# Fitting a nanobody to a charged, helical patch on AiiA_2

The site on the target protein, AiiA_2, poses a mixed chemical problem. Its helices and loops put arginines and acidic side chains beside leucine, proline and tyrosine, so a binder has to cover greasy surface while finding partners for the charges it buries. Every structure here is a model, and every verdict on binding comes from a prediction rather than a measurement.

Target sequence: MTWEVFALRYGERSGRTRADSFIFDDDHAAPHDIDYFMWLLRRGDETILVDTGYDDAEAARRGRPILLPPQNALAPFGLTPEGIDTLICTHLHYDHAGGLHLFPNARIHLQAAEMAYATGPCMCHDTLRMPFTADHVCEAVRRLYSGQVVFHDGDAQIADGVTVHRIGGHSRGLQAVRVRTEAGWLVLASDATHFYENYLAEKPFPIVADVAEMLDGFGKLRRLASRPELIVPGHDPLVRRLFPRVEGTAEAWRLDRGPTGDLPDHR

Starting nanobody: EVKLVESGGGLVQPGGSLRLSCAASGSIFIFYLMGWYRQTPGKQRDLVADISKSGTTTYGDSVKGRFTISRDNTKNTVYLQMNSLKPEDTAVYYCYGMLSITRSYWGQGTQVTVSS

Predicted starting complex, target first:
């Protein structure tokens, strides 16, 4: 049986340049906007949320307004945050784990390597720590002590047609989500590739724990997806141009049927 | 008007070799990715190998070490050298090319049959 997959845009940032998105890029000053997503998987009565965005406190702290709160993002699908029973957390950075506390009843699927990374000695380095917020990591620890965390070690099945795969690179325990859809195996790459251009041009995102592992990860994404067009990057505004918007929503796009257009974009 | 044309398929005995080629016409631009997928009846297409315009290769697990992908950017052509062929390699092989992040193309497919 196949899953429906929706991208839920909860934020965006302008005022960025290509220097913020690619190491070793020659066009440093060119504008390069970013989107913030979480994802919803649905099959009949079964739902799985992938990531949580960030909360109002984090939005204020970083100056990054929330366009769509989780309750508003989920309402068109007949869901509430309290009704989410299964959550995949791709990694513990602020923009993916910053809303964990909003989903009090969810079982949280997380790579053991990510928890070890976020609570370990690497966080003594400001460069590696800066995309984390201690309160979010502490919430994940509290959820562990409440019996709500399921750890994985590499590859695991979450449900029939839904698997997780440790990619690493961006963070040590970053995991991608592989979903069986009508279009084939779709891969929610999250921050294994922030943009289509990261993996196509082999130019890593500058927030990275291990450059070699991130580069190797691009090949792993290609092996996991039925075809390259079914690799969905974590932060690329092009997702909104390539996939149909869900009718009756402001900020949801349907991914499970694959991209709908050959848009004349040669970047 | 962009077309991908495969050649080189056929019947071969186990342990044998074949070389597939796929030429792209109708484009003056170099493809981001070129590669090969294969499909057996009742199954999805699976990645066999692809190669980026810079030469970085990715192989499916079942063919690693036996198959070699290469490309000639001046001819917009991709090649698959298939060695130590097994009956499990029997499939239709499709050329794939991604010209840009929004444009991709498939060939019509070429049959490879490995049997004694």
């Amino acid at each position: 049986m196949t899953w429906e997959v929706f991208a839920l845009r909860y934020g965006e940032r302008s005022g960025r340049t290509r220097a913020d998105s690619f190491i070793f890029d020659d066009d440093h000053a060119a504008p390069h906007d970013i989107d913030y997503f979480m994802w919803l998987l649905r099959r009949g009565d079964e739902t799985i949320l992938v990531d949580t965005g960030y909360d109002d406190a984090e939005a204020a702290r970083r100056g990054r307004p929330i366009l769509l709160p989780p309750q508003n993002a989920l309402a068109p699908f007949g869901l509430t945050p309290e009704g989410i029973d299964t959550l995949i957390c791709t990694h513990l950075h602020y923009d993916h784990a910053g809303g964990l506390h909003l989903f009090p009843n969810a079982r949280i699927h997380l790579q053991a390597a990510e928890m070890a990374y976020a609570t370990g000695p690497c966080m003594c380095h400001d460069t590696l720590r800066m995309p984390f917020t201690a309160d979010h990591v502490c919430e994940a620890v509290r959820r562990l002590y409440s019996g709500q965390v399921v750890f994985h070690d590499g590859d695991a099945q979450i449900a029939d047609g839904v698997t997780v795969h440790r990619i690493g690179g961006h963070s040590r325990g970053l995991q991608a989500v592989r979903v069986r859809t009508e279009a084939g195996w779709l891969v929610l790459a999250s921050d294994a590739t922030h943009f289509y251009e990261n993996y196509l041009a082999e130019k890593p995102f500058p927030i990275v724990a291990d450059v070699a592992e991130m580069l190797d990860g691009f090949g792993k994404l290609r092996r996991l997806a039925s075809r390259p067009e079914l690799i969905v990057p974590g932060h690329d505004p092009l997702v909104r141009r390539l996939f149909p918007r869900v009718e009756g929503t402001a900020e949801a796009w349907r991914l499970d049927r694959g991209p709908t257009g050959d848009l004349p974009d040669h970047r | 008007e962009v077309k991908l044309v495969e050649s080189g398929g056929g019947l071969v005995q186990p342990g044998g070799s074949l070389r597939l080629s796929c030429a792209a016409s109708g484009s003056i631009f170099i493809f981001y990715l070129m590669g090969w997928y294969r499909q057996t009846p009742g199954k999805q297409r699976d990645l066999v190998a692809d190669i980026s315009k810079s030469g970085t290769t990715t192989y499916g697990d079942s063919v690693k070490g036996r198959f070699t992908i290469s490309r000639d950017n001046t001819k917009n052509t991709v090649y698959l050298q298939m060695n130590s062929l097994k009956p499990e390699d029997t499939a239709v092989y499709y050329c794939y090319g991604m010209l840009s992040i929004t444009r991709s193309y498939w060939g019509q497919g070429t049959q490879v049959t490995v049997s004694s």

Numbering runs sequentially along each chain, not by an antibody scheme. Below, residues numbered up to 116 are the nanobody's, and all higher numbers are the target's.

In the starting model, CDR2 faces target E202, G219, R222 and R223, while CDR1 and CDR3 cover L200 and P228. CDR3 also reaches Y196 and E229. Each mutant is built on, and compared with, the best design so far, called the parent.

## L33A+S54G+Y59S

This mutant ranks far worse than the parent. L33 in CDR1 rests against target L200, R222 and P228. In CDR2, S54 hydrogen-bonds to E202 and Y59 grazes R223. With all three shortened, the model finds no reliable placement. Lost nonpolar surface and a lost hydroxyl are both plausible causes.

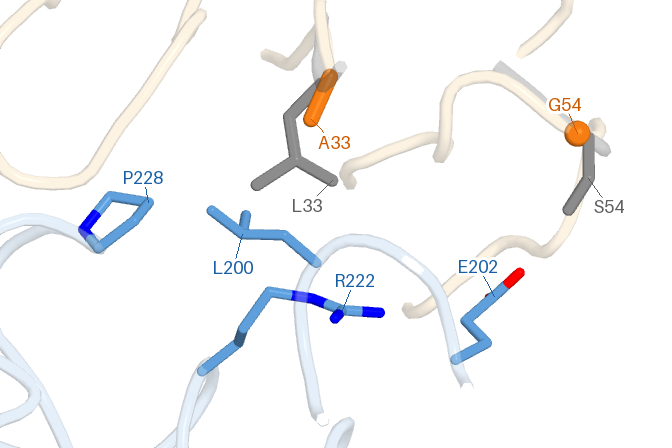
L33A+S54G laid onto the parent's pose near target L200, E202, R222 and P228, with old side chains gray, new ones orange and target residues blue. Each close-up shows one of several predicted models, with close polar atoms joined by dashes; the text counts only contacts that most of the models share.

## L33H+D50G

The predicted effect is strongly negative, and the pose becomes uncertain. Histidine puts a polar ring where leucine meets nonpolar surface, while glycine removes the salt bridge between CDR2's D50 and target R222. Either could be responsible.

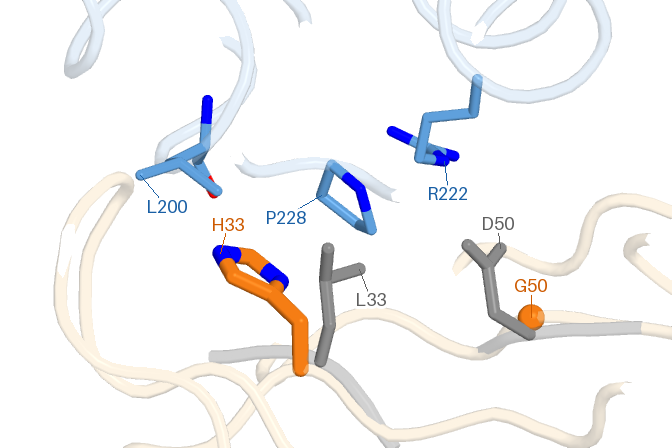
L33H+D50G laid onto the parent's pose, with target L200, R222 and P228.

## T58S

Serine scores below the parent. T58 in CDR2 lies against the target helix at G219 and R223 and hydrogen-bonds to R222. S58 hydrogen-bonds to R223 instead and loses the close fit, suggesting that a polar group alone is not enough here.

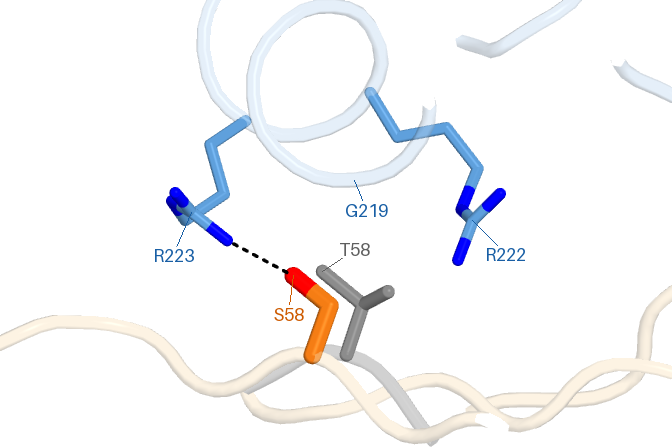
T58S with target G219, R222 and R223.

## S52T+M98L+L99E

This combination comes out ahead in the prediction and becomes the parent. In CDR2, T52 keeps serine's hydrogen bond to target E202 and, with a methyl added, also presses against it. In CDR3, L98 only brushes L200, P228 and E229, where methionine fits closely, and position 99 has no steady contact before or after. The snugger fit at E202 may help, but no mutation is isolated.

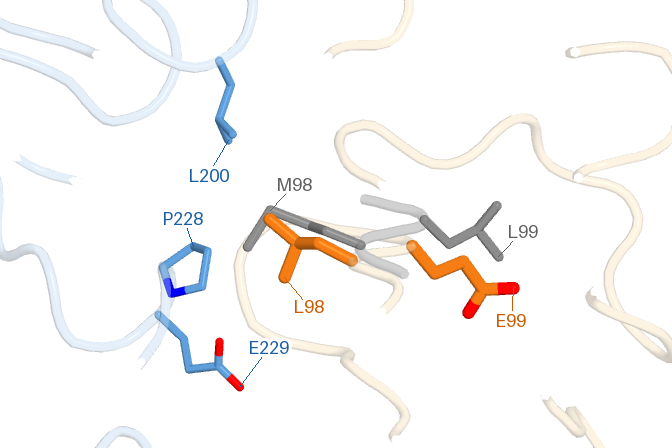
M98L+L99E with target L200, P228 and E229.

## D50Y+T58W

The double mutant falls far below the parent and has no dependable pose. Two large aromatics replace the small CDR2 residues that make a salt bridge and a hydrogen bond to target R222. Crowding and lost polar pairing could both contribute.

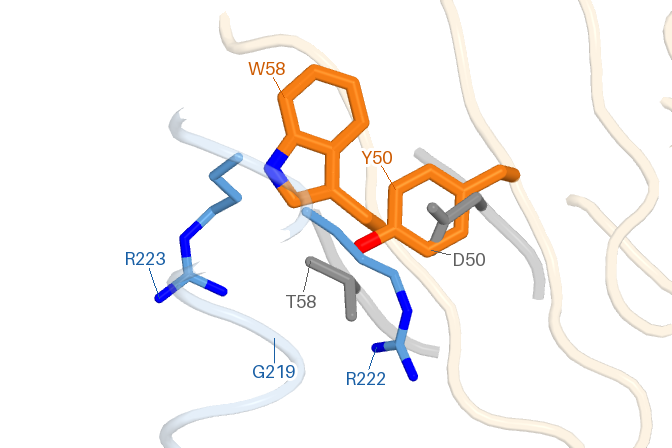
D50Y+T58W with target G219, R222 and R223.

## D50Y

Tyrosine alone also ranks far lower. It touches target R222 and P228 but cannot replace the salt bridge. Elsewhere, L33 loses contact with R222, T58 with G219, and CDR3's R103 loses its salt bridge to D265. The ring apparently both removes a useful charge and unsettles the surrounding fit.

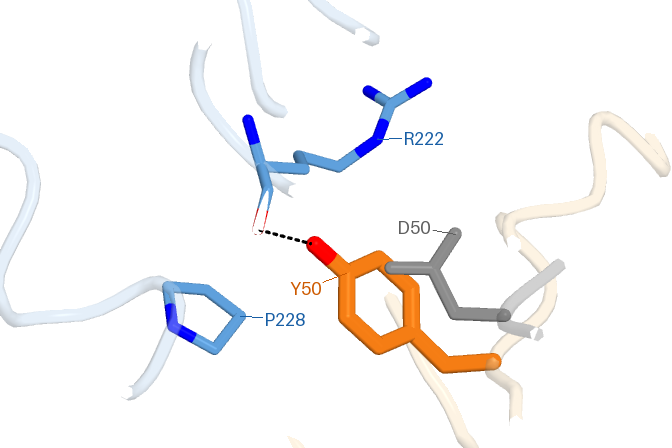
D50Y with target R222 and P228.

## Y96P+I101L+R103Q

These CDR3 mutations leave the design far behind in the prediction. In the parent, Y96 covers target P228 and hydrogen-bonds to E229, I101 touches Y196, and R103 forms salt bridges with D262 and D265. The mutant cannot be placed with confidence. It loses a hydroxyl and a charge, and proline may distort the loop's base, so the cause is unresolved.

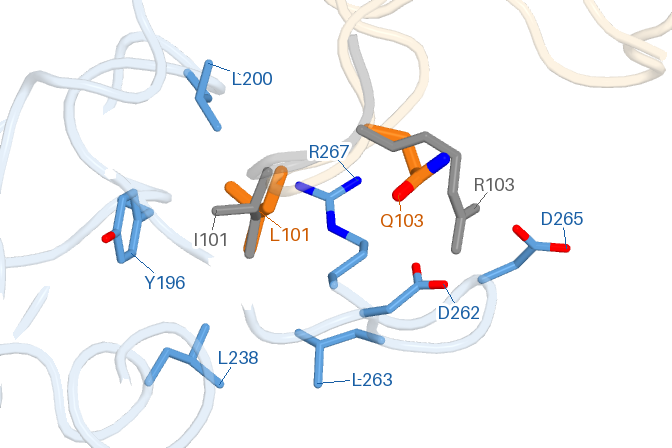
I101L+R103Q laid onto the parent's pose, with target Y196, L200, D262 and D265 among the residues drawn.

## T58W

By itself, tryptophan scores far below the parent. It still lies against target G219 and R223, but the hydrogen bond to R222 disappears and framework L47 loses contact with R223. Bulk without polar pairing seems a poor match for this helix.

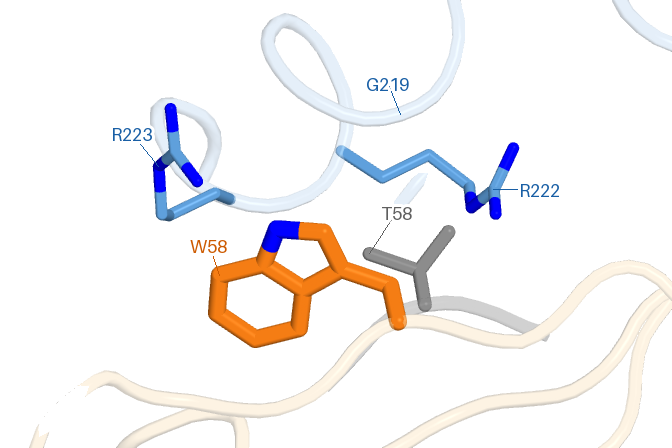
T58W with target G219, R222 and R223.

## T58N

Asparagine ranks better and is carried forward. It keeps the close fit against target G219 and R223 and trades the R222 hydrogen bond for bonds to R223 and the G219 backbone. An amide can both donate and accept, and glycine leaves its backbone accessible. Serine gives a hydrogen bond without the fit, and tryptophan contact without a hydrogen bond, so asparagine probably benefits from supplying both.

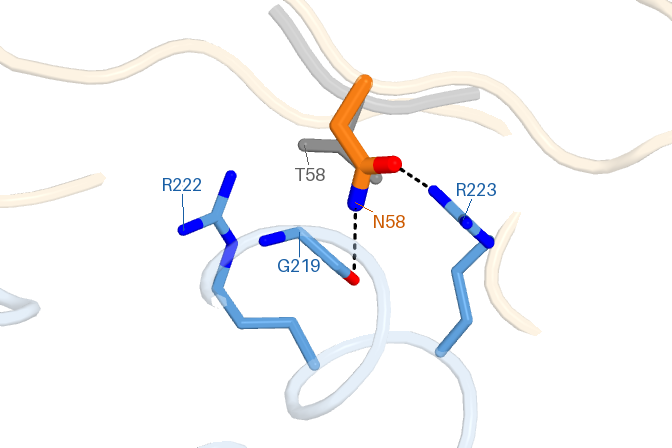
T58N with target G219, R222 and R223.

## L33R+Y59F+Y96R

The predicted effect is heavily negative, with no trustworthy pose. L33 and Y96 both touch target P228, and L33 also meets R222, so the new arginines would bring positive charge to a nonpolar spot beside another arginine. That seems a likelier cause than changing Y59, which only skims R223, though this remains an inference.

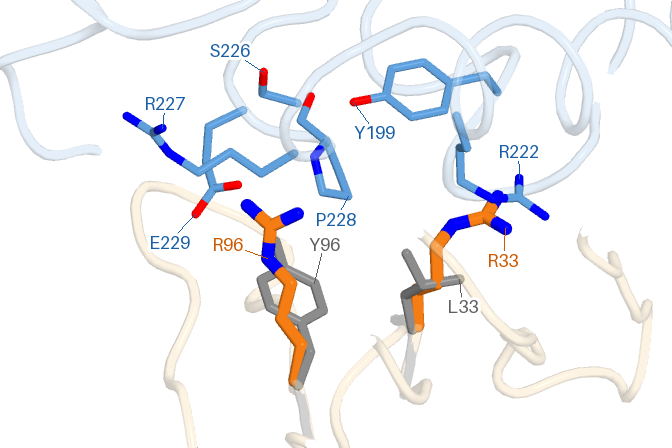
L33R+Y96R laid onto the parent's pose, with target R222, R227, P228 and E229 among the residues drawn.

## F29S+L33I

This CDR1 pair scores above the parent and replaces it. I33 keeps leucine's hydrophobic contacts with target R222 and P228, while S29 gives up phenylalanine's faint touch on D265. In CDR3, I101 takes over from T102 against L242. These small shifts do not clearly explain the gain or assign it to either mutation.

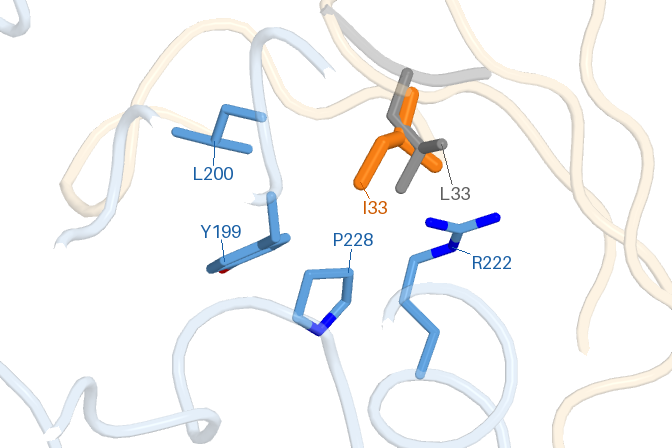
L33I with target Y199, L200, R222 and P228.

## I30G+F31M

The ranking is essentially unchanged, and the parent stays. Neither CDR1 position makes steady contact with the target before or after, which fits the neutral result.

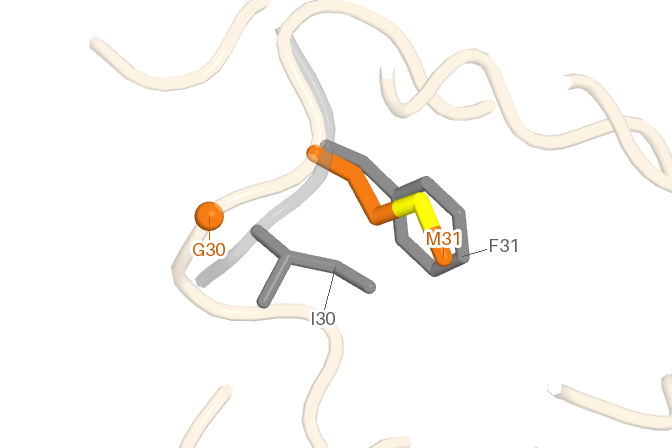
I30G+F31M, with no target residue close enough to draw.

## D50E+E99Y+R103N

This mutant ranks much worse, and its placement is unreliable. Glutamate keeps D50's charge but is a methylene longer, which could misalign the salt bridge to target R222. E99 and R103 only graze D265 and D262, respectively, in this parent, but changing them could reshape CDR3, so D50E cannot be singled out.

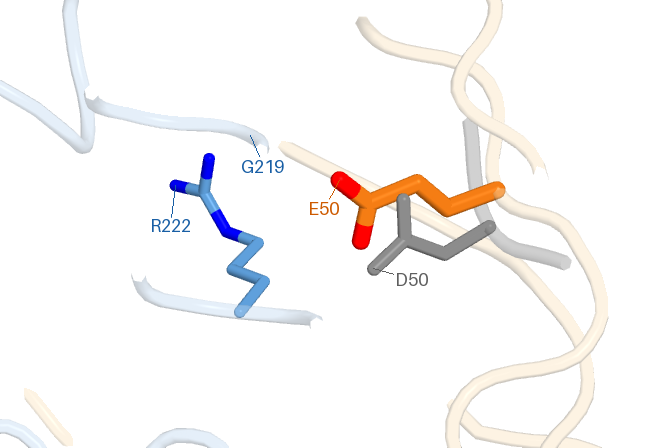
D50E with target G219 and R222.

## E99D

Aspartate comes out far behind in the prediction. E99 hardly reaches target D265, and D99 brushes L200 instead as the pose shifts. I101 loses Y196, L200 and L242, while Y32 gains A201, I33 gains L200 and T102 gains Y196. Dislodging I101 may be the real cost, although position 99's own contacts do not explain the movement.

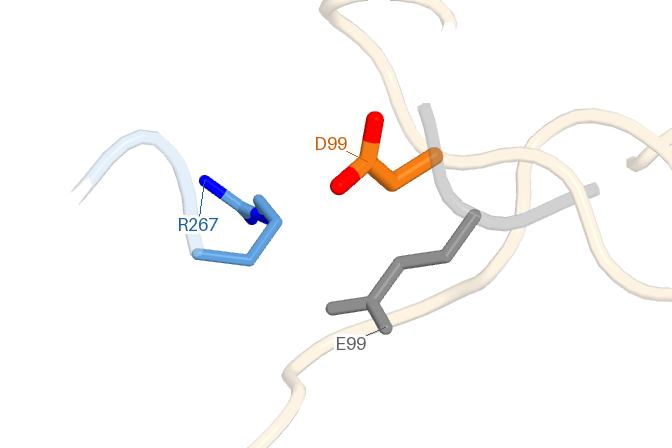
E99D with target R267.

## I30G

Glycine alone scores about level with the parent and is not kept. Position 30 still has no steady target contact, and a new touch between T102 and target L263 brings no evident benefit.

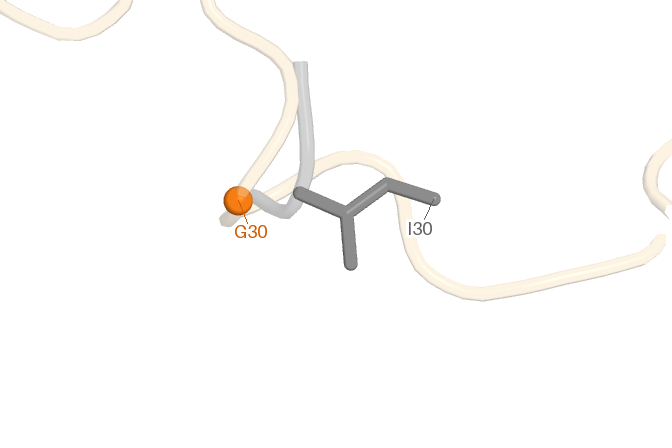
I30G, with no target residue near enough to show.

## F31M

Methionine ranks no higher or lower to speak of, so the parent stands. Position 31 stays out of steady contact, while framework W106 picks up target R227. Like its neighbor, this position appears tolerant.

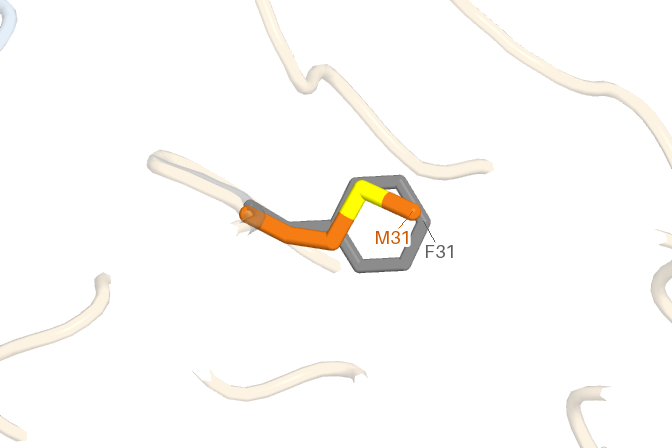
F31M, with no target residue within drawing range.

## The resulting design

The best design is the parent carrying F29S+L33I+S52T+T58N+M98L+L99E. It ranks far above the starting nanobody, and its interface is predicted with confidence.

Final sequence: EVKLVESGGGLVQPGGSLRLSCAASGSISIFYIMGWYRQTPGKQRDLVADITKSGTTNYGDSVKGRFTISRDNTKNTVYLQMNSLKPEDTAVYYCYGLESITRSYWGQGTQVTVSS

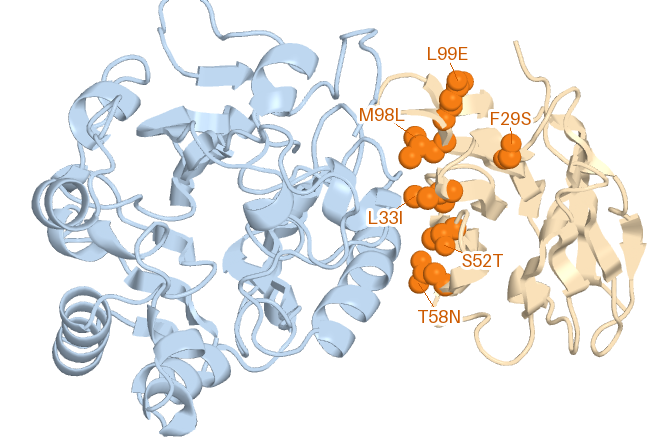
The whole final complex, with the target pale blue, the nanobody pale orange and side chains that differ from the start as orange spheres.

## What this target wants

The predictions favor compact polar side chains in CDR2. Keep aspartate at 50 to pair with target R222, and use asparagine at 58 to fit against and hydrogen-bond to G219 and R223. The hydroxyls of T52, S54 and T56 surround E202, though none is tested alone.

Beside that polar region, the favored designs have a branched aliphatic residue at 33, against R222 and P228. In the final model, Y32 covers L200, Y96 covers P228 and joins S104 in hydrogen-bonding to E229, and I101 sits among Y196, L200, L242 and P259. Positions 30 and 31 appear to offer room for variation.

The predictions disfavor tyrosine at 50, serine or tryptophan at 58, and aspartate at 99, despite that position's minimal contact. Small, polar or charged residues at 33 and replacements for Y96 also look risky, but that evidence comes only from combined mutations.